The target is a DNA/RNA non-specific endonuclease from Trichococcus.

Target sequence: MAKRRRKNKQAILRNLLLFLFLGIMLWNNWSDGGDPFRSSEDTQATTEIMTADAVPTYTGADEIKINGGKSTFSDSELVYEGNGWVTYGDLDELNRVTTMDAMVTPEMYQTGTDAVSSVLPTGWSKSNQNESNPKQLNRGHLLADVLGGSGADWRNLVTLYRNANYPTMYFAAEEIVSEAIQSGTVVRYRVTPIFKGEELMCKGLHIMAKSVTDNSVDINVYVFNEPKDDLQ

Starting minibinder sequence: MSRKVRITLSQKIDGEWQKRPMNRVFDLDDPSQAELLRQLLEQFDPDYISLSPEPPDDEAEEGAIHIRLEFED

A model of the two together, with the target as the first chain:
């Protein structure tokens, strides 16, 4: 019992020392005047991928803002070199989708394709065949077809409840990005399905978007993949 | 005899059978792994599940799925 009290005091001291250490690191970076190591921080910058432990608890909301709605792309991730691109992360060892990254340009508008019936994302057939559950499933695009996303690539389709795909993902991100690129804006875009442990259905989608040619778009949201009760 | 099974998945893409990233061993003596394997297999038609090392013949349509179960020693 005495060791537990010592552990609590050591944890408090460790947290205070960690806070002081972070303060010293921030002071050194700012006081160096035009820090020459900023490019090394950009080189060492890790892509922030939400983990299952960071997922907000579902309490009935369709979506929530992450980081006050502000994206956290590194400077290197916001570099636009004049061409659009899409990178679909490889499927994992359970055949589940991973992160989709894109630089979405006006030229990509309406260049994607609808989901083809042969793409079977994890969690798809099981829920569709359960006649006791009235909630429908969609094969949701990570990168929407209107934004240039493939409907034939297994790396771009995820099993969502219909409400998570539409209206939630659509109004939370896809419409905003679509309107921006139709206006000539270029948007850095990322969708990450979040899976808990070895579950085959994702808990939700972490979505970030940032316009790189103006300041019209800044999105950081989590869309819950939960069935809606037909009563509401 | 081992109660471990490897599952692999192939799909016919552009007229060719291509292996998908799924290549996992399940220990059927572990109830959580057995349940996970059951859930994975329930999303597919049983006709796609085979002990054969090779996918069905070339008559399979575009996008067809072949799931191989292979017992590990």
């Amino acid at each position: 019992m005495a060791k537990r009290r010592r552990k609590n005091k050591q944890a408090i001291l460790r947290n205070l020392l960690l806070f002081l250490f972070l303060g010293i690191m921030l002071w050194n970076n700012w006081s160096d005047g035009g820090d020459p190591f900023r490019s090394s921080e950009d080189t060492q910058a890790t892509t922030e991928i939400m983990t299952a432990d960071a997922v907000p608890t579902y309490t009935g909301a369709d979506e929530i803002k992450i980081n006050g709605g502000k994206s956290t792309f590194s400077d290197s991730e916001l570099v636009y070199e004049g061409n659009g691109w899409v990178t679909y992360g490889d499927l994992d060892e359970l055949n589940r989708v991973t992160t989709m990254d894109a630089m979405v340009t006006p030229e990509m508008y309406q260049t994607g394709t609808d989901a083809v019936s042969s793409v079977l994302p994890t969690g798809w057939s099981k829920s569709n065949q359960n006649e006791s559950n009235p909630k429908q499933l969609n094969r949701g695009h990570l990168l929407a077809d209107v934004l240039g996303g493939s409907g034939a690539d297994w790396r771009n389709l995820v099993t969502l409840y219909r409400n998570a795909n539409y209206p939630t993902m659509y109004f939370a991100a896809e419409e905003i990005v679509s309107e921006a690129i139709q206006s000539g804006t270029v948007v850095r875009y990322r969708v990450t399905p979040i899976f808990k442990g070895e579950e085959l259905m994702c808990k939700g989608l972490h979505i970030m978007a940032k316009s790189v040619t103006d300041n019209s778009v800044d999105i950081n949201v989590y869309v819950f993949n939960e069935p809606k009760d037909d009563l509401q | 005899m081992s109660r471990k099974v490897r599952i692999t998945l192939s799909q016919k893409i552009d007229g060719e059978w291509q292996k998908r990233p799924m290549n996992r061993v399940f220990d059927l003596d572990d109830p959580s792994q057995a349940e996970l394997l059951r859930q994975l297999l329930e999303q597919f038609d049983p006709d796609y599940i085979s002990l054969s090392p090779e996918p069905p013949d070339d008559e399979a349509e575009e996008g067809a799925i072949h799931i191989r179960l292979e017992f590990e020693d």

All structures and binding outcomes described here are computed predictions, not measurements.

## Mutant 1

What do Q11H, in the binder's first strand, and L36N, in its first helix, do to the starting template?

Result: The pair is predicted to weaken binding. Binder Leu36 rests against the target's Leu94, Glu198 and Leu200, while Gln11 only grazes target Trp154. The mutant cannot be placed reliably. Polar asparagine probably suits the target's leucines poorly, though Q11H may contribute.

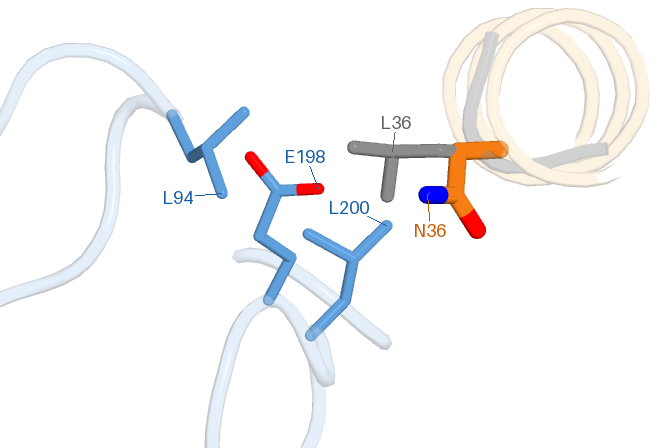
L36N near target Leu94, Glu198 and Leu200, with the old side chain gray, the new one orange and target residues blue. Here and below, any dashes link polar atoms that lie close in one sampled model; the text counts only contacts that most of the models share.

## Mutant 2

How does the binder respond to R38G and L40K, both in the first helix?

Result: They are predicted to be strongly deleterious, and no dependable complex emerges. Binder Leu40 lies against target Leu94 and Leu200, an unfriendly place for a charge. Arg38 has no consistent partner, but glycine there could destabilize the helix.

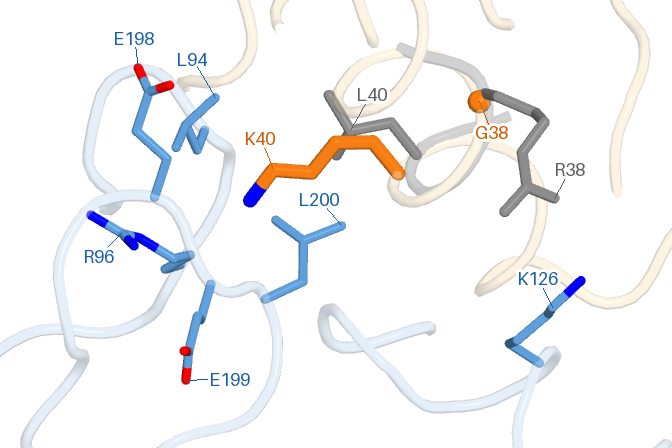
L40K and R38G, with target residues including Leu94, Glu198 and Leu200.

## Mutant 3

What happens with the loop mutation F26M?

Result: It is predicted to be neutral, so the template stays. The binder moves, but methionine, like phenylalanine, just brushes target Leu94. Either hydrophobic side chain seems adequate for this light contact.

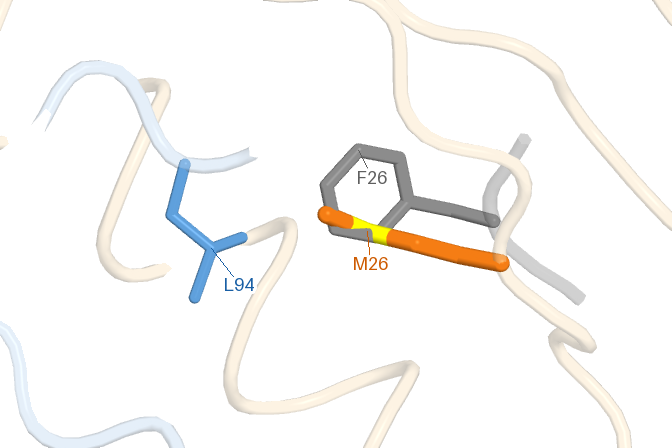
F26M beside target Leu94.

## Mutant 4

What comes of M22I and N23K in a loop, with L69I in the fourth strand?

Result: The combination is predicted to strengthen binding and becomes the template. Binder Ile22 keeps methionine's contact with target Asn95. Where Asn23 only skimmed target Glu93, Lys23 lies against it and forms a hydrogen bond between the two backbones. Position 69 has no regular partner before or after.

As the binder resettles, its Phe26 closes on target Leu94 and its Pro21 leaves target Leu91. The backbone pairing is a plausible source of the gain, but no mutation is tested alone.

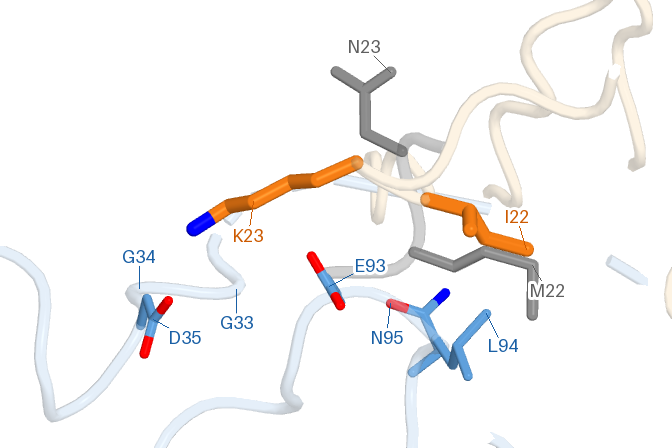
M22I and N23K near target Glu93, Leu94 and Asn95.

## Mutant 5

How do R20L in a loop and L40M in the first helix fare?

Result: They are predicted to weaken binding greatly, leaving the binder's placement uncertain. Binder Arg20 sits near the like-charged target Arg155, and Leu40 contacts target Leu200. Any relief of repulsion is apparently outweighed, perhaps by losing arginine's reach or leucine's shape.

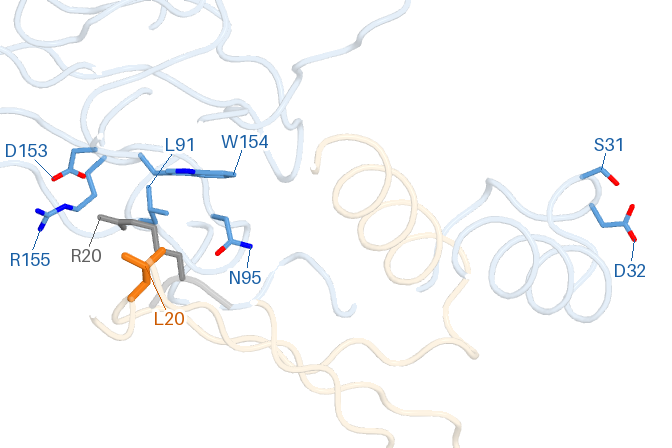
R20L near target Leu91, Asn95, Trp154 and Arg155.

## Mutant 6

What is the effect of T8G and L51I, in the first and third strands?

Result: The pair is predicted to be beneficial and is carried forward. Binder position 8 has no persistent contact either way. Leu51 touches target Leu13, whereas Ile51 finds no consistent partner in the repositioned binder. These contacts do not explain the gain.

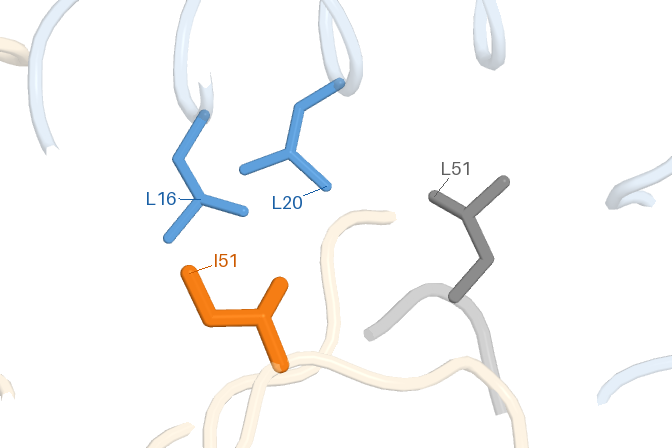
L51I near target Leu16 and Leu20.

## Mutant 7

What follows from the strand mutations R6L and I65D, plus D73V at the C-terminus?

Result: The set is predicted to be deleterious. The binder docks differently, with its new Val73 against target Lys9, where Asp73 had no regular contact. Positions 6 and 65 lack steady partners before and after. Aspartate is a poor strand former and might unsettle the fold, but the cause is unresolved.

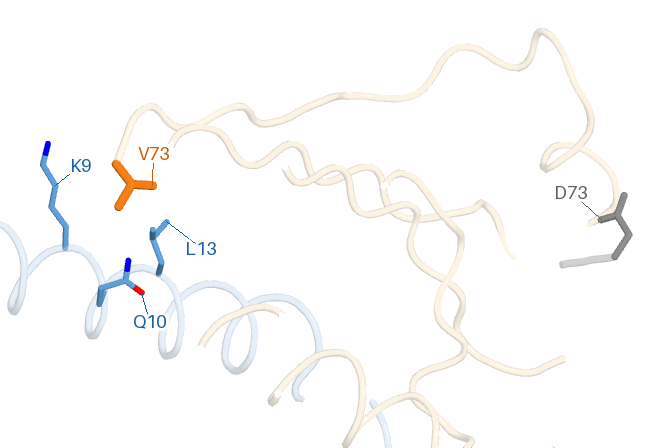
D73V near target Lys9, Gln10 and Leu13.

## Mutant 8

How do G8I in the first strand and I22G in a loop affect the template?

Result: A large weakening of binding is predicted. Binder Ile8 gains only a glancing contact with target Asp35. Ile22 lightly touches target Glu93, Leu94 and Asn95, while Gly22 skims Asp92 and Asn95.

Binder Gln11 trades hydrogen bonds to target Trp154 and the Ser118 backbone for bonds to the Ala152 and Trp154 backbones. Binder Arg20 loses its backbone bond to target Asn95. Glycine may loosen the loop, although G8I could share responsibility.

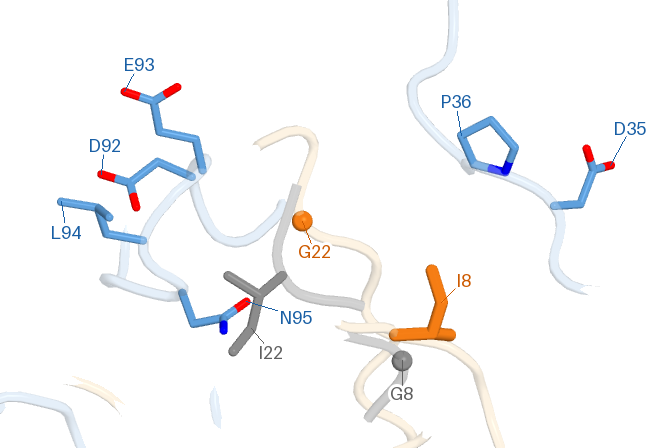
I22G and G8I, with target residues including Asp35, Glu93, Leu94 and Asn95.

## Mutant 9

What about L36I in the first helix, with the loop mutations R24V and F71S?

Result: They are predicted to be highly deleterious, and the complex is poorly defined. Binder Arg24 pairs backbones with target Glu93, lies along Glu93 and Leu94, and forms a salt bridge with Glu198. Valine cannot supply that charge, a likely cost. Isoleucine may also fit target Leu94, Glu198 and Leu200 less well than binder Leu36. Phe71 has no stable contact here.

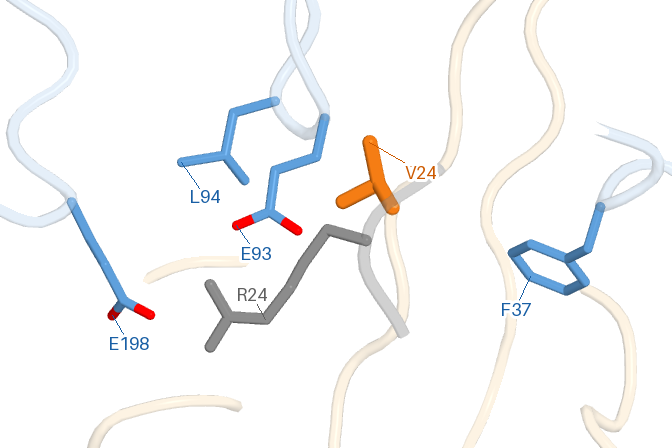
R24V near target Glu93, Leu94 and Glu198.

## Mutant 10

What do the loop mutations R3I and F26H bring?

Result: Binding is predicted to weaken sharply, with no trustworthy arrangement. Binder Phe26 now sits against target Leu94, while Arg3 has no consistent partner. Since methionine was tolerated at position 26 in an earlier template, histidine may be too polar, but R3I cannot be excluded.

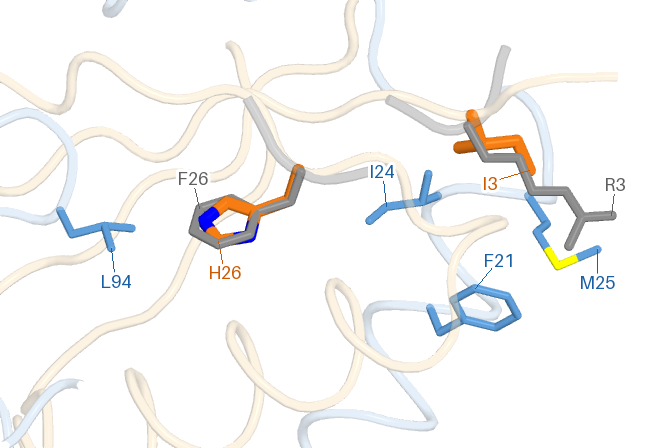
R3I and F26H, with target Phe21, Ile24, Met25 and Leu94.

## Mutant 11

How does L41F, in the first helix, perform alone?

Result: It is predicted to be deleterious. Binder Leu41 has no regular contact, and phenylalanine reaches target Phe21. However, the binder moves and its Gln11 loses a hydrogen bond to target Trp154. The bulkier ring seems to gain a local contact at the expense of the wider fit.

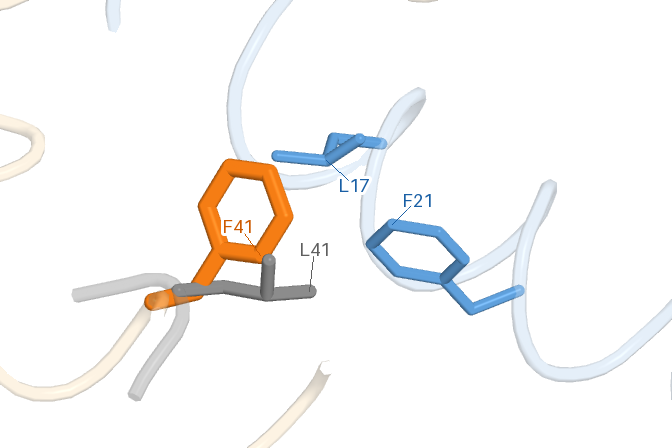
L41F near target Leu17 and Phe21.

## Mutant 12

What happens when I7Y in the first strand joins the loop mutations D45I and E70N?

Result: The trio is predicted to weaken binding severely, and no reliable docking is found. Binder Asp45 forms a salt bridge with target Lys126, which isoleucine cannot make. Ile7 and Glu70 have no lasting target contacts, though replacing them could disturb the fold.

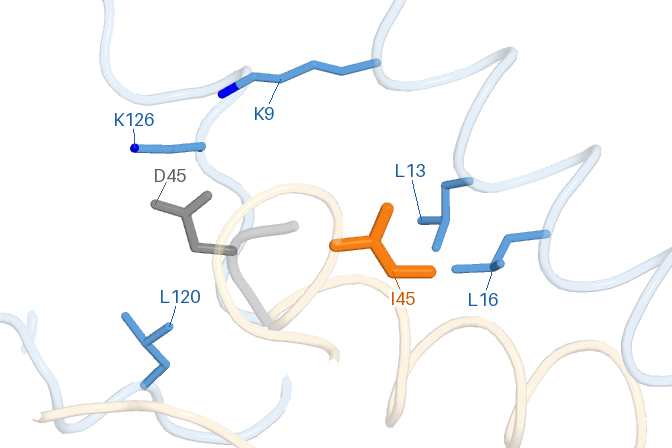
D45I with target residues including Lys9, Leu120 and Lys126.

## Mutant 13

What does the single loop mutation I22N do?

Result: It is predicted to be strongly deleterious, and the binder has no well-defined position. Its Ile22 only brushes target Glu93, Leu94 and Asn95, yet this mutation alone causes the loss. Methionine and isoleucine are accommodated here, while the glycine and asparagine mutants fare badly, suggesting that hydrophobic bulk supports the loop.

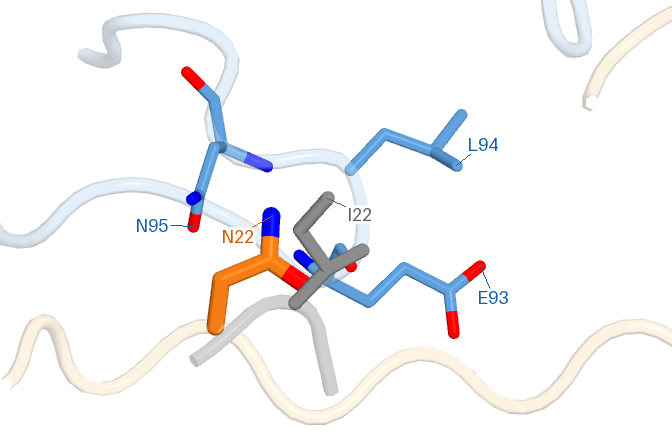
I22N near target Glu93, Leu94 and Asn95.

## Mutant 14

How does the template respond to the loop mutation D14L?

Result: It is predicted to strengthen binding and becomes the new template. Binder Asp14 has no steady partner, whereas leucine settles against target Val116, a natural hydrophobic match that probably underlies the gain.

With the accompanying movement, binder Ile13 meets target Val119, and the backbones of binder Lys12 and Pro21 hydrogen-bond to target Ser118 and Asn95, respectively. Binder Gln11 gives up its hydrogen bond to target Trp154, and binder Gln43 leaves target Leu120 and Thr122.

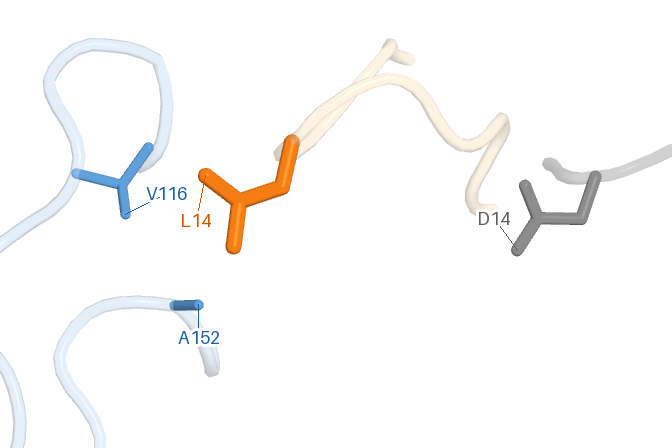
D14L near target Val116 and Ala152.

## Mutant 15

What is the effect of P53N in the third strand?

Result: It is predicted to be neutral and is not kept. Neither side chain engages the target consistently. Contacts elsewhere appear to trade evenly: binder Leu9 and Gln11 gain contacts with target Trp154, for example, while binder Lys12 and Pro21 lose their backbone hydrogen bonds.

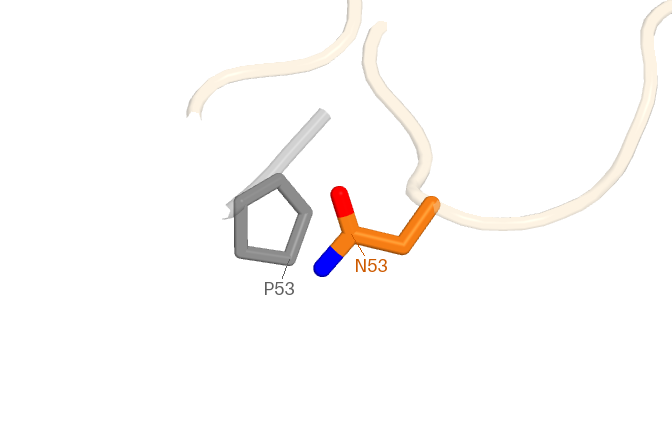
P53N, with no target residue close enough to draw.

## Mutant 16

How does V5I in the first strand fare?

Result: Predicted binding is essentially unchanged, and the template stands. The binder shifts, but neither residue has a regular target partner. Both are branched, hydrophobic and suited to strands, which may explain the tolerance.

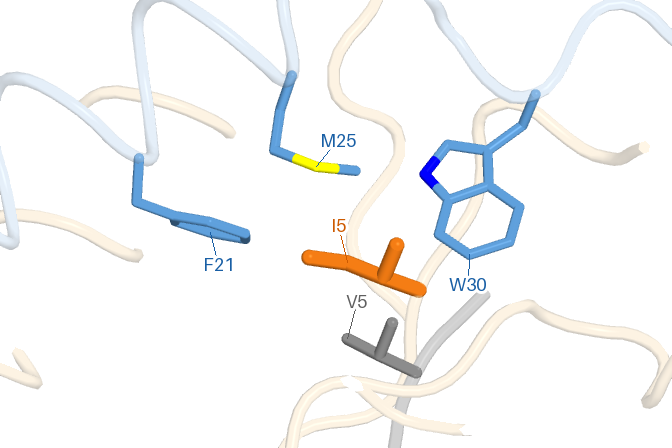
V5I with target Phe21, Met25 and Trp30.

## Mutant 17

What comes of I13W in the first strand and F44H in the first helix?

Result: The pair is predicted to be highly deleterious. Binder Ile13 nestles against target Ser118, Val119 and Trp154, but tryptophan holds none of these contacts. Binder Phe44 covers target Asn95, Pro121 and Thr122, while histidine only grazes Asn95.

Binder Trp17 and Lys19 find new partners, but Gln11, Lys12 and Leu14 lose theirs. Tryptophan may be too large and histidine too polar, though their effects are not separated.

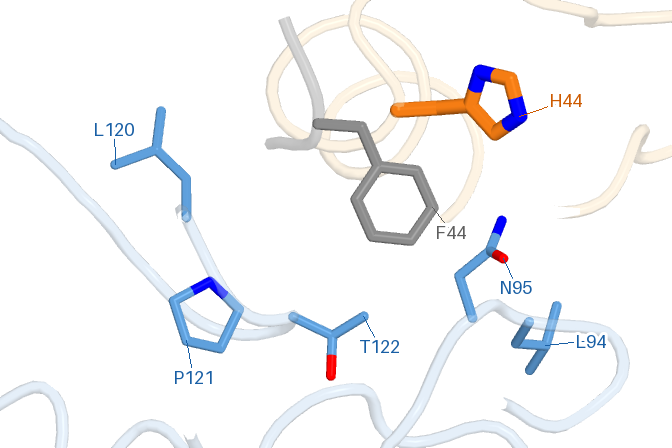
F44H near target Asn95, Pro121 and Thr122.

## Mutant 18

What happens when V5I is paired with R68E in the fourth strand?

Result: The combination is predicted to be neutral and is not adopted. Neither position contacts the target consistently, before or after. Binder Leu14 and Gln43 gain contacts as Lys12, Pro21 and Leu41 lose some. Since V5I alone is also neutral, the charge reversal appears to matter little.

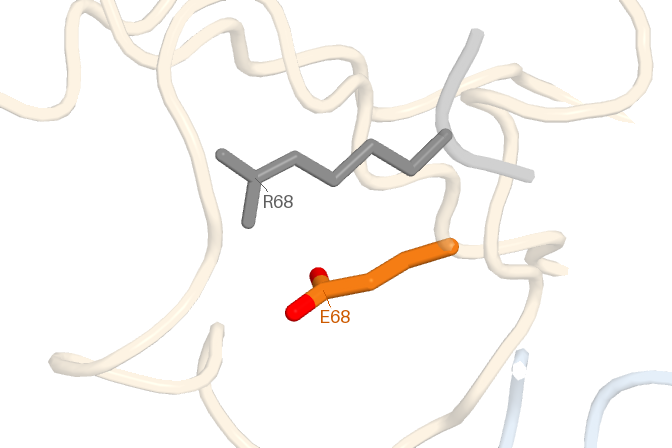
R68E, with no target residue close enough to draw.

## What the target favors

Mutant 14 is the best design overall, carrying T8G, D14L, M22I, N23K, L51I and L69I. It is predicted to bind far more strongly than the starting design, with a confidently modelled interface.

Final sequence: MSRKVRIGLSQKILGEWQKRPIKRVFDLDDPSQAELLRQLLEQFDPDYISISPEPPDDEAEEGAIHIRIEFED

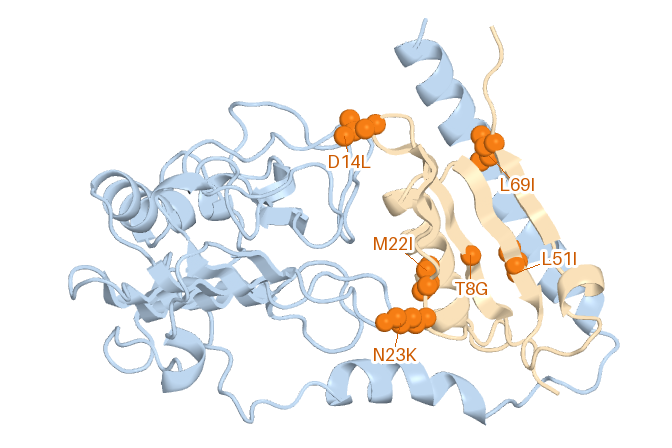
The final complex, with the target pale blue, the binder pale orange and side chains that differ from the start as orange spheres.

The predictions favor a binder loop running along target Glu93 to Asn95. Binder Arg20, Pro21, Lys23 and Arg24 supply backbone hydrogen bonds, and Arg24's positive charge meets target Glu93 and Glu198. Position 22 appears to need hydrophobic bulk despite its light contact.

Hydrophobic side chains of the right size carry much of the rest. Binder Leu36 and Leu40 cover the target's Leu94 and Leu200 patch, and Phe44 covers target Pro121 and Thr122. Binder Ile13 fits against target Val119 and Trp154, and Leu14, the only gain isolated to one mutation, meets target Val116.

In the final model, binder Leu37, Leu41, Ile51, Ile65, Ile67 and Ile69 also line the target's helical stretch from Leu13 to Phe21, and binder Asp47 forms a salt bridge with target Lys9. Most of these contacts are not tested individually.

The predictions disfavor asparagine at binder position 22 and phenylalanine at 41. Evidence from combined mutations also cautions against polar residues at 26, 36, 40 and 44, tryptophan at 13, glycine at 22, and removing the charges at 20, 24 and 45. Even similar hydrophobic replacements at 36 and 40 occur in strongly deleterious mutants, so leucine is the safer predicted choice at both.